The target was a MoaF-like domain-containing protein from Bacillota, possibly one domain of a longer chain, and the binder was an antibody Fv.

Target sequence: MTMYEKLNGKQLEVKYETGAHYRMTYLSENELKWEALSEVAEGEATTGTEPYWAYEVAEGIYHIDWIEQDGMTAAQTVDFNKLQATAFLTWGDESERGGRGKILMHGTITVIG

Starting binder: VH: EVQLVESGGGVVQPGGSLRLSCAASGFTLSDYNMHWVRQAPGKGLEWVSVIFDILGIAYYADSVKGRFSISRDDSKNSLYLQMNSLRTEDTALYYCAKEEPLVVFRRGHSFTYLDVWGQGTTVTVSS VL: QSVLTQPPSASGTPGQRVTISCSGSSSIIRRTYINWYQQLPGTAPKLLIYSNNKRPSGVPDRFSGSKSGTSASLAISGLQSEDEADYYCAATGIYIRQVFGGGTKLTVL

Backbone model:
Amino acid sequence: MTMYEKLNGKQLEVKYETGAHYRMTYLSENELKWEALSEVAEGEATTGTEPYWAYEVAEGIYHIDWIEQDGMTAAQTVDFNKLQATAFLTWGDESERGGRGKILMHGTITVIG
Amino acid sequence: EVQLVESGGGVVQPGGSLRLSCAASGFTLSDYNMHWVRQAPGKGLEWVSVIFDILGIAYYADSVKGRFSISRDDSKNSLYLQMNSLRTEDTALYYCAKEEPLVVFRRGHSFTYLDVWGQGTTVTVSS
Amino acid sequence: QSVLTQPPSASGTPGQRVTISCSGSSSIIRRTYINWYQQLPGTAPKLLIYSNNKRPSGVPDRFSGSKSGTSASLAISGLQSEDEADYYCAATGIYIRQVFGGGTKLTVL
């Protein structure tokens, strides 16, 4: 079952330990929309639409990847059984290993709709 | 009125243990990230630990990692710091502090500040 | 290894304008918001400035903050004797850890 089929027109809210809080809409099998539900830093986007790749790695557990236009990369695992998510984000940062900044975040999910 | 009150400080020998408490009133402690910050005599502020409002996730300063454990009891609206294997450099006034969220950076970094502080509890580690 | 560097002391006379600097690496200062805490003698720290330049309710407008490049500043205009305190700049690091400057002791002469 694809991520798009799994949500069946519903939205997914994700809150991470960093305070990051997003509403995710899977628009199709290939495109998602994200919307910030928390106040974002000055100059930061509050929403975006991204091509994504997803795979059900086990029953009710999905791995989702996308790359934003500025090169920020997201690798996410969503577990509908435990209502939890993890996200590994990378971005360009010449001072870091491999020229990439990173963060691994843990969060909770809520299905809306 | 929002308040934080620390207790449990005292004098202990190197290698000993102490448990600090922080009682919150005027807000639900589990709705916020909570921090411990310490200040050695005549020195500046040093961040010690945070416990997150979700999943009970905790992070520690490198100087205390593996020796200190932050926790909370939602039924008592209280925050705790278990301090083990204490060293003389752990001598400090220990504050608990409430985080207020500010903004989130898309790279997973968020900006916060500590809006409410307790008056602190003194820990002295000496032989 | 302090990530945020402050002068250890500053001084002024009543009525003067005093500026306390906070500097650090570009990877920290440029990508973060700077907060300032005031610690009066014998008391807990108190939030003075948040989000580079915003004042909480009850903080006089003679306190102001700014950020430019790899540096932030706290300015105190119309200096008063009760402003004698330690001042800390702070930033949020990865995983909400708090990063404090070394502190500046302000003496009002």
């Amino acid at each position: 079952m694809t991520m798009y089929e799994k949500l069946n027109g519903k939205q997914l809210e994700v809150k991470y330990e960093t305070g990051a809080h997003y509403r995710m809409t899977y628009l199709s099998e290939n495109e998602l929309k994200w919307e910030a539900l928390s106040e974002v830093a000055e100059g930061e986007a509050t929403t975006g639409t991204e091509p994504y790749w997803a795979y059900e790695v086990a029953e009710g557990i999905y791995h989702i990847d996308w790359i934003e236009q500025d090169g920020m990369t997201a690798a996410q695992t969503v577990d509908f059984n435990k209502l939890q998510a993890t996200a590994f984000l990378t971005w360009g940062d010449e001072s870091e290993r491999g020229g990439r900044g990173k963060i691994l975040m843990h969060g909770t999910i809520t299905v809306i709709g | 009125e929002v308040q934080l009150v620390e207790s449990g400080g005292g004098v202990v020998q190197p290698g000993g243990s102490l448990r600090l408490s922080c009682a919150a009133s005027g807000f639900t402690l589990s709705d916020y990230n909570m921090h411990w910050v310490r200040q050695a005599p005549g020195k500046g502020l040093e961040w010690v630990s945070v416990i997150f409002d979700i999943l009970g996730i905790a992070y520690y300063a490198d100087s205390v990692k593996g020796r200190f454990s932050i926790s909370r009891d939602d039924s008592k609206n209280s925050l705790y710091l278990q301090m083990n294997s204490l060293r003389t450099e752990d001598t400090a006034l220990y504050y608990c502090a409430k985080e207020e969220p500010l903004v989130v950076f898309r790279r997973g970094h968020s900006f916060t500040y500590l809006d409410v502080w307790g008056q602190g509890t003194t820990v002295t580690v000496s032989s | 290894q302090s990530v945020l560097t402050q002068p250890p002391s500053a001084s002024g006379t009543p009525g003067q304008r005093v500026t306390i600097s906070c500097s650090g690496s570009s990877s920290i200062i440029r990508r973060t918001y700077i907060n300032w805490y005031q610690q009066l003698p014998g008391t807990a720290p108190k939030l003075l400035i948040y989000s580079n330049n915003k004042r909480p309710s009850g903080v006089p407008d003679r306190f102001s903050g700014s950020k430019s490049g790899t540096s932030a500043s706290l300015a105190i205009s119309g200096l008063q004797s009760e402003d004698e305190a330690d001042y800390y700049c702070a930033a949020t690091g990865i995983y909400i850890r708090q990063v404090f400057g070394g502190g500046t002791k302000l003496t009002v002469l």

The site lay mostly on strands, taking in K15 to Y22 and I103 to T108, with an acidic flank formed by the loop from S38 to A45 and by E68 and D70. Binder residues are marked HC (heavy chain) or LC (light chain) and numbered sequentially along each chain; unmarked residues are the target's. All structures and outcomes here were computed with a structural model, so they are plausible but untested.

The first candidate made three HC swaps: L to G at position 55, Y to L at position 59 and R to E at position 106. HC L55 had rested on Q84, G107 and T108, HC Y59 had hydrogen-bonded to E17, and HC R106 had paired with E68 while touching Y22, W34, E44 and M72. The set was predicted to be severely damaging, and no reliable pose emerged. Lost packing and a carboxylate facing acidic residues were both plausible causes.

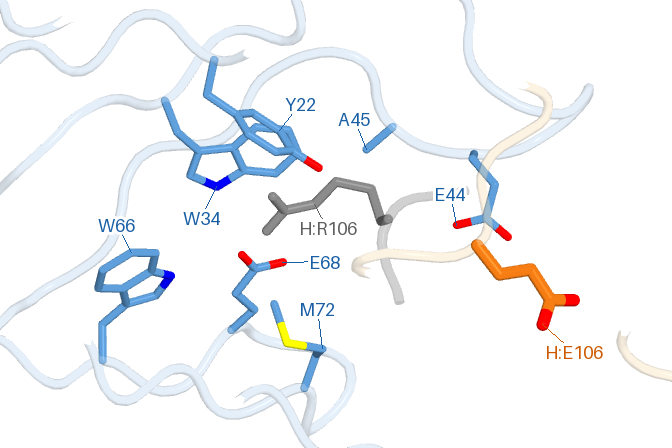
HC R to E at position 106 near E44, E68 and M72, with the old side chain gray, the new one orange and target residues blue. Throughout, dashed lines are the polar contacts of just the one model drawn; the discussion ignores those that don't recur across predictions.

Next came F to Q at HC position 52 with G to Y at HC position 108. The phenylalanine had lain against E17, and the glycine had only grazed T18, L89, I103 and M105. This candidate was expected to be a far weaker binder and could not be placed with confidence. A tyrosine may not have fitted the glycine's space, though losing the ring over E17 could have mattered as much.

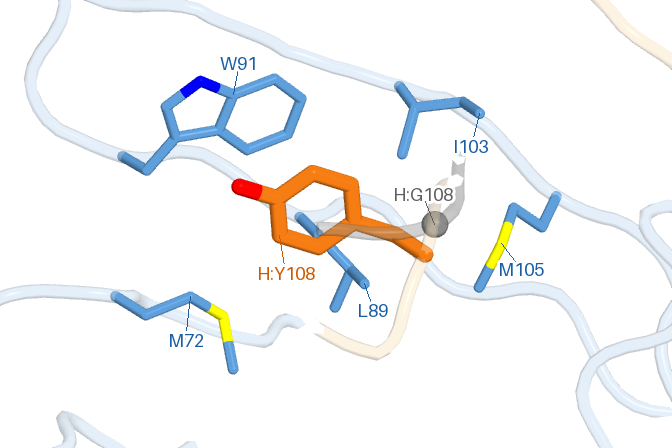
HC G to Y at position 108, with L89, W91, I103 and M105.

Another candidate combined G to P at HC position 108, the same lightly touching glycine, with S to K at HC position 110, where serine had packed on T18 and hydrogen-bonded to its backbone. It was predicted to bind much worse, with no dependable pose. Proline restricts the backbone and lysine needs room, so either could have disturbed CDR-H3 beside T18.

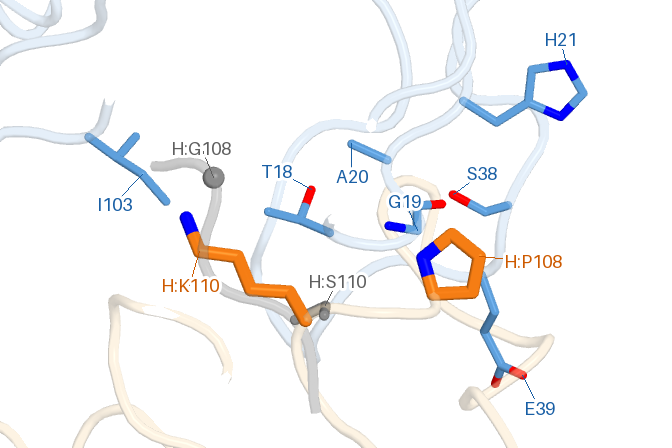
HC G to P at position 108 and S to K at position 110, laid onto the parent's pose near T18, G19 and I103.

A lone swap, P to L at HC position 101, changed a CDR-H3 residue with no steady hold on the target. It was predicted to be advantageous and became the parent sequence. The leucine packed on G19 and HC F105 gained A41, although LC Y95 lost its hydrogen bond to the L104 backbone. Glycine leaves a strand's surface exposed, and covering that spot with a nonpolar side chain probably helped.

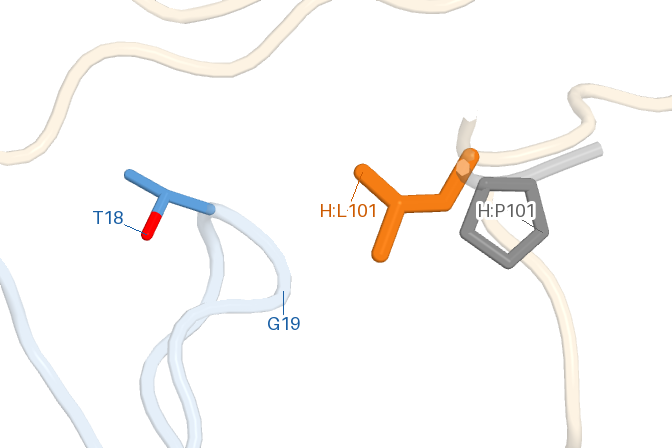
HC P to L at position 101, with T18 and G19.

Three adjacent HC residues then changed: R to K at position 106, R to Y at position 107 and G to S at position 108. In the parent, HC R106 had paired with E68 and D70 and touched W34, E44 and M72, HC R107 had lain on M72 and W91, and HC G108 had made only glancing contact. The model predicted worse binding. Yet the lysine kept both salt bridges, the tyrosine packed on Y22, W66, M72 and L89, and the serine touched W91 and made a backbone hydrogen bond to T18. The contacts did not explain the decline.

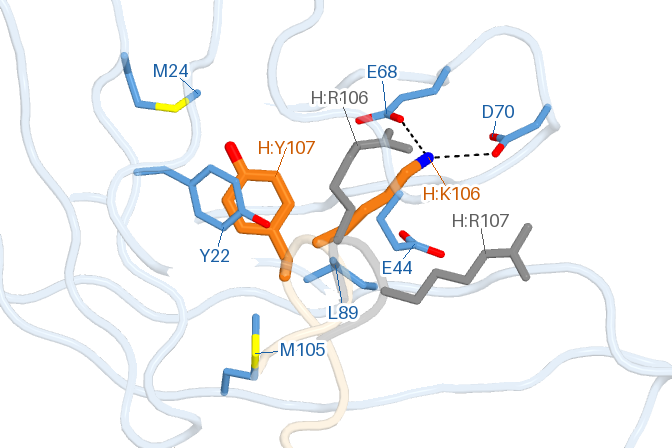
HC R to K at position 106 and R to Y at position 107 near Y22, E68, D70 and L89, with the old binder laid onto the new pose.

The following candidate carried F to H at HC position 52, V to R at HC position 104 and R to H at LC position 31. HC F52 had covered E17, HC V104 had packed on A20 and made backbone hydrogen bonds with E39 and A41, and LC R31 had paired with D93. Together the swaps were predicted to be highly damaging, leaving no trustworthy pose. A long, charged arginine may have crowded the backbone pairing, but it could not be singled out.

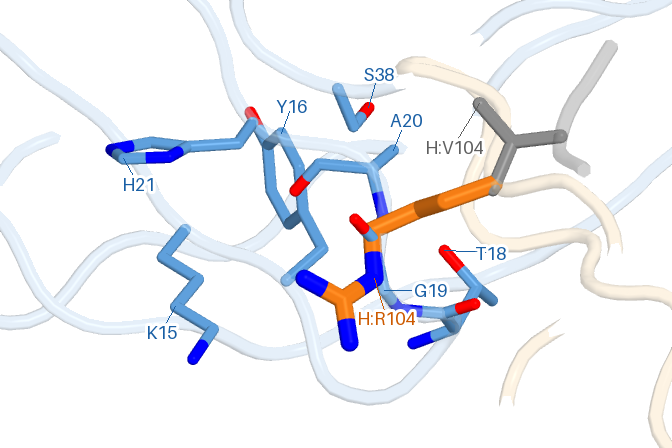
HC V to R at position 104, laid onto the parent's pose near G19, A20 and S38.

On its own, R to S at HC position 106 removed the side chain that bridged to E68 and D70 and touched W34 and M72. This was predicted to be tolerated. Serine kept only the backbone hydrogen bond to E44, while LC I94 gained I103 and LC I96 left T18. The salt bridges were apparently dispensable, perhaps because pairing charges barely repays the cost of removing their water.

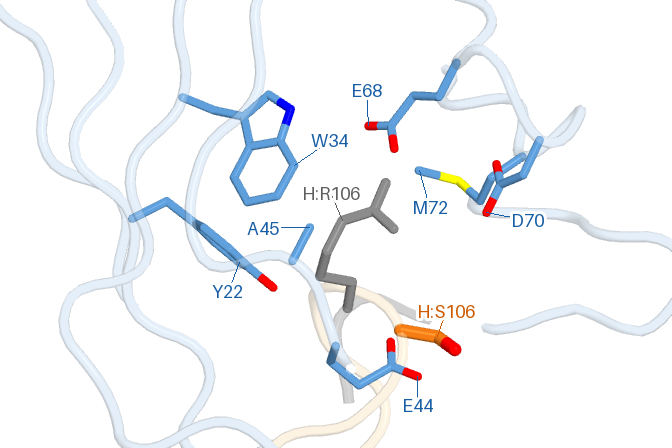
HC R to S at position 106, with E44, E68, D70 and M72.

That arginine changed again, R to M at HC position 106, alongside I to N at HC position 57, where isoleucine had packed on E17 and H106. The pair was predicted to bind about as well as the parent. Methionine kept the E44 backbone bond and lay on M72 and W91, and asparagine hydrogen-bonded to E17. These gains may have offset losses elsewhere, including the HC D53 salt bridge to K15 and the HC Y59 bond to E17.

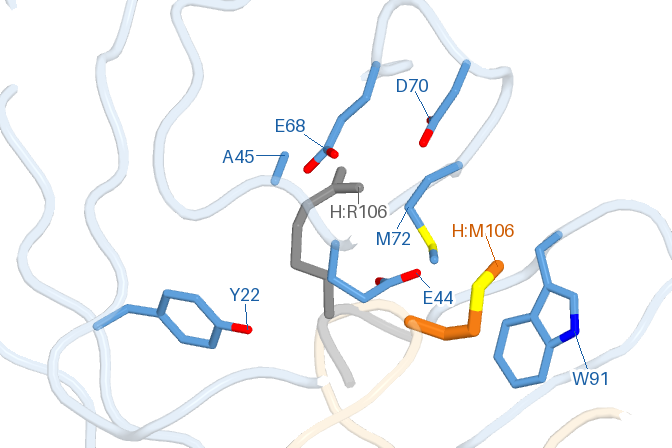
HC R to M at position 106, with E44, M72 and W91.

The swap of L to F at HC position 102 involved a residue that only brushed E39. No real change in binding was predicted. The ring likewise hardly reached E39, suggesting that the extra bulk had little target surface to cover.

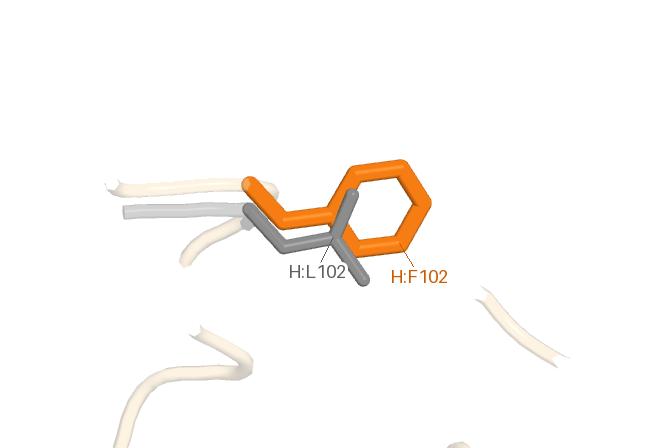
HC L to F at position 102, with no target residue near enough to be drawn.

The same L to F at HC position 102 was then joined by I to F at HC position 54, whose isoleucine had sat against K15, Y16, E17 and G107. This time a weaker binder was expected. HC F54 reached H106 but gave up K15, and neighbouring HC L55 lost Q84. Since the other swap had been neutral alone, the likely cause was a ring too large for this seat on the strands.

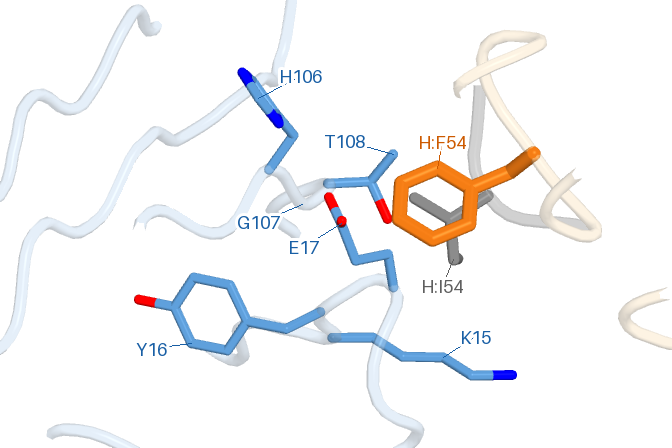
HC I to F at position 54, with K15, Y16, E17, H106 and G107.

One candidate paired V to A at HC position 103, which had packed on E39, V40 and A41, with I to P at LC position 96, which had touched T18. Together they were predicted to be tolerated. Alanine reached the same loop residues, proline made no lasting contact, and HC F111 picked up A41. A small side chain seemed sufficient against this loop.

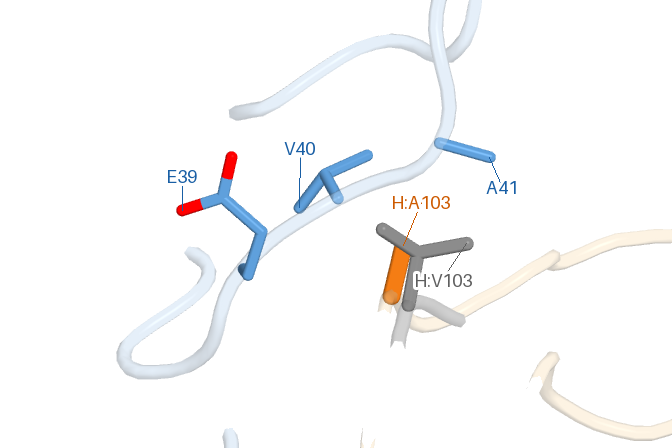
HC V to A at position 103, with E39, V40 and A41.

In CDR-L1, R to L at LC position 31 replaced the salt-bridge partner of D93. Predicted binding stayed much the same. Leucine found no steady contact, so this peripheral charge pair had probably contributed little.

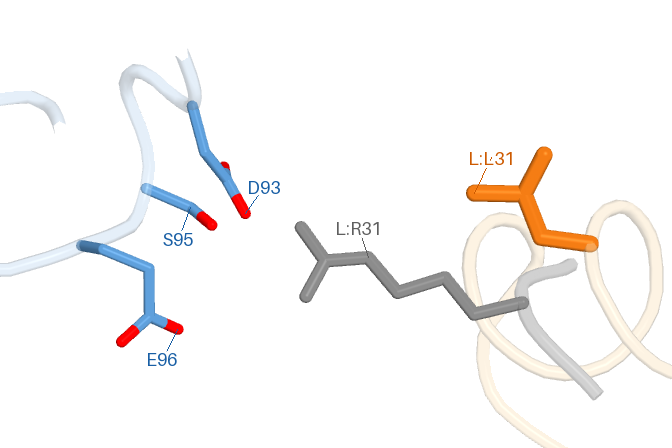
LC R to L at position 31, with D93, S95 and E96.

With I to L at HC position 57, the residue lying on E17 and H106 changed only its branching. The swap was predicted to be neutral. Leucine covered the same residues, as suited a side chain of equal size and similar chemistry.

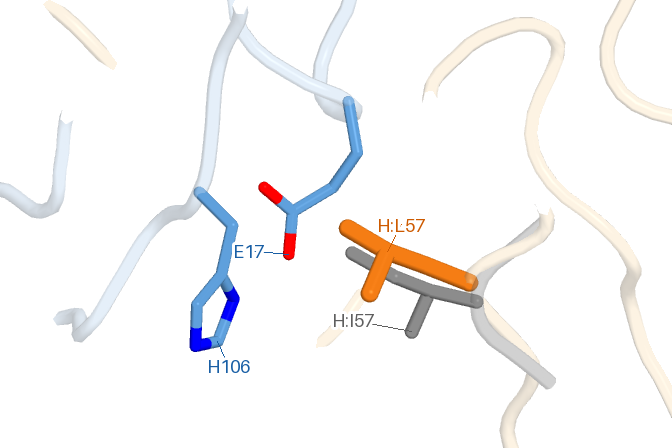
HC I to L at position 57, with E17 and H106.

The next set of HC swaps was I to V at position 54, E to D at position 99 and F to N at position 105. HC I54 had packed on K15, Y16, E17 and G107, HC E99 had no stable contact, and HC F105 had touched A41 and E44. The candidate was predicted to bind better, and all three swaps entered the parent sequence. Valine kept the isoleucine's contacts, aspartate stayed off the target, and asparagine touched only E44. LC I94 and LC Y95 gained packing on I103, and LC Y95 recovered its bond to L104, while LC R31 let go of D93. Smaller side chains may have let the Fv settle more closely, though no swap could take sole credit.

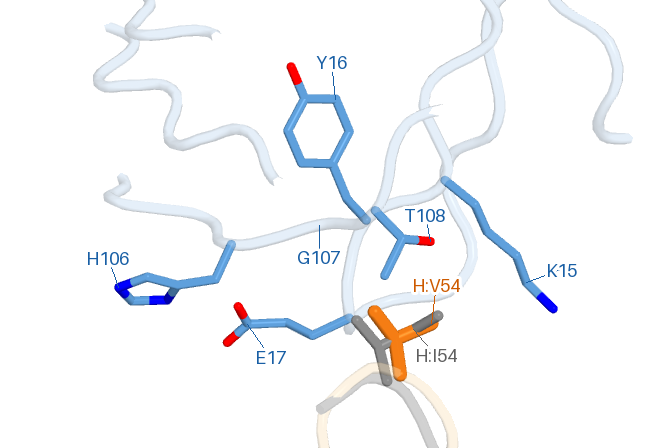
HC I to V at position 54, with K15, Y16, E17 and G107.

Then Y to F at LC position 95 took the hydroxyl from a tyrosine that had packed on I103 and L104 and hydrogen-bonded to the L104 backbone. The loss was predicted to be damaging. Phenylalanine lay on E17 and I103 with no bond to L104, and HC R106 lost W34. The hydroxyl had probably anchored the ring to that strand.

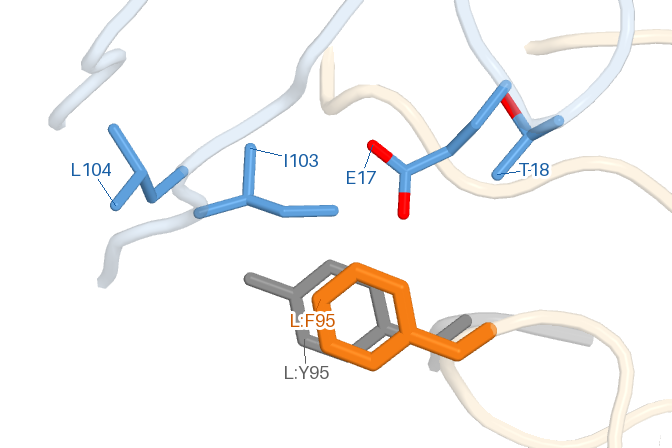
LC Y to F at position 95, with E17, I103 and L104.

Two CDR-H2 residues shrank together, F to V at HC position 52 and L to G at HC position 55. They had covered E17 and the patch of Q84, H106, G107 and T108, respectively. A much weaker binder was expected. Valine still touched E17, but glycine held nothing, and HC V104 lost its backbone bond to A41. Stripping nonpolar cover from the strands likely loosened the wider interface.

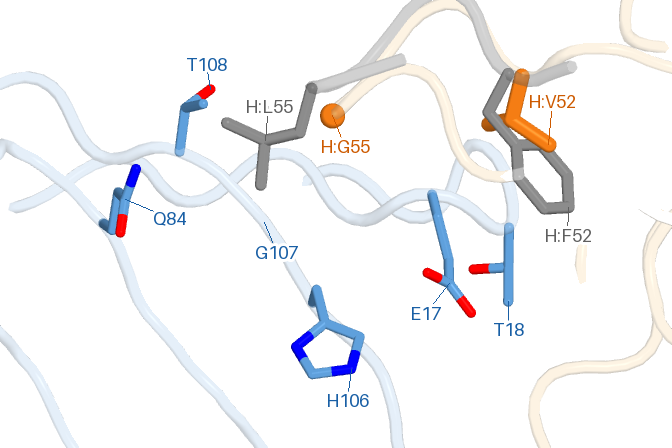
HC F to V at position 52 and L to G at position 55, with E17, Q84, G107 and T108.

A further candidate combined I to R at HC position 57, which had packed on E17 and H106, with S to G at HC position 110, which had touched T18 and bonded to its backbone. The pair was predicted to be advantageous and was carried forward. Arginine kept the packing and added a salt bridge to E17, while HC Y59 lost its bond there. HC G110 paired backbone to backbone with T18, HC G108 also bonded to T18, and HC V104 gained G19. Charge matching, a closer-lying loop or both could have explained the gain.

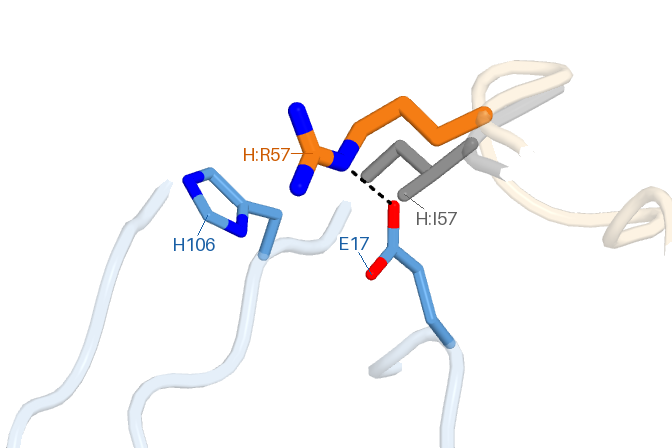
HC I to R at position 57, with E17 and H106.

That candidate was the best overall and was predicted to bind far better than the start, in a confidently modelled pose. It carried HC V54, R57, D99, L101, N105 and G110, with the LC unchanged.

Final binder: VH: EVQLVESGGGVVQPGGSLRLSCAASGFTLSDYNMHWVRQAPGKGLEWVSVIFDVLGRAYYADSVKGRFSISRDDSKNSLYLQMNSLRTEDTALYYCAKDELLVVNRRGHGFTYLDVWGQGTTVTVSS VL: QSVLTQPPSASGTPGQRVTISCSGSSSIIRRTYINWYQQLPGTAPKLLIYSNNKRPSGVPDRFSGSKSGTSASLAISGLQSEDEADYYCAATGIYIRQVFGGGTKLTVL

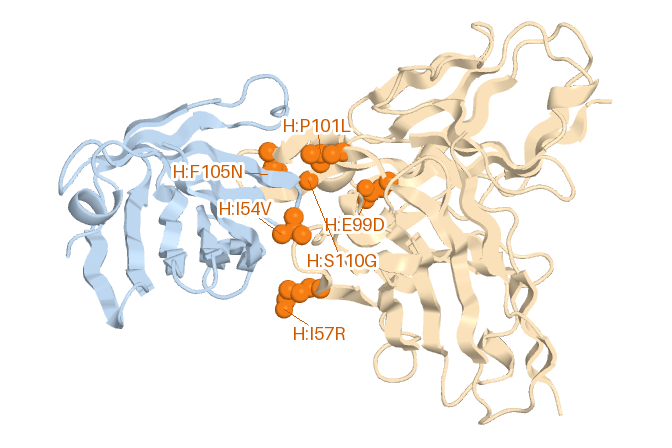
The whole final complex, with the target pale blue, the binder pale orange and side chains that differ from the start as orange spheres.

Overall, the predictions favored close packing and backbone hydrogen bonds along the target's strands. In CDR-H2, that meant an aromatic HC F52 over E17, a compact aliphatic residue at HC position 54, HC L55 on Q84 and H106 to T108, and HC R57 paired with E17. In CDR-H3, it meant HC L101 over G19, HC V104 bonded to the backbone of E39 and A41, and glycines at HC positions 108 and 110 beside T18. LC Y95 was favored with its hydroxyl on the L104 backbone. The salt bridges from HC R106 and LC R31 appeared optional, and HC positions 102 and 103 had some latitude in size.

The predictions argued against a ring at HC position 54 and phenylalanine at LC position 95. Replacing HC F52, L55 or G108, or placing arginine at HC position 104, glutamate at HC position 106 or lysine at HC position 110, also looked risky, although those swaps were only ever tried in combination.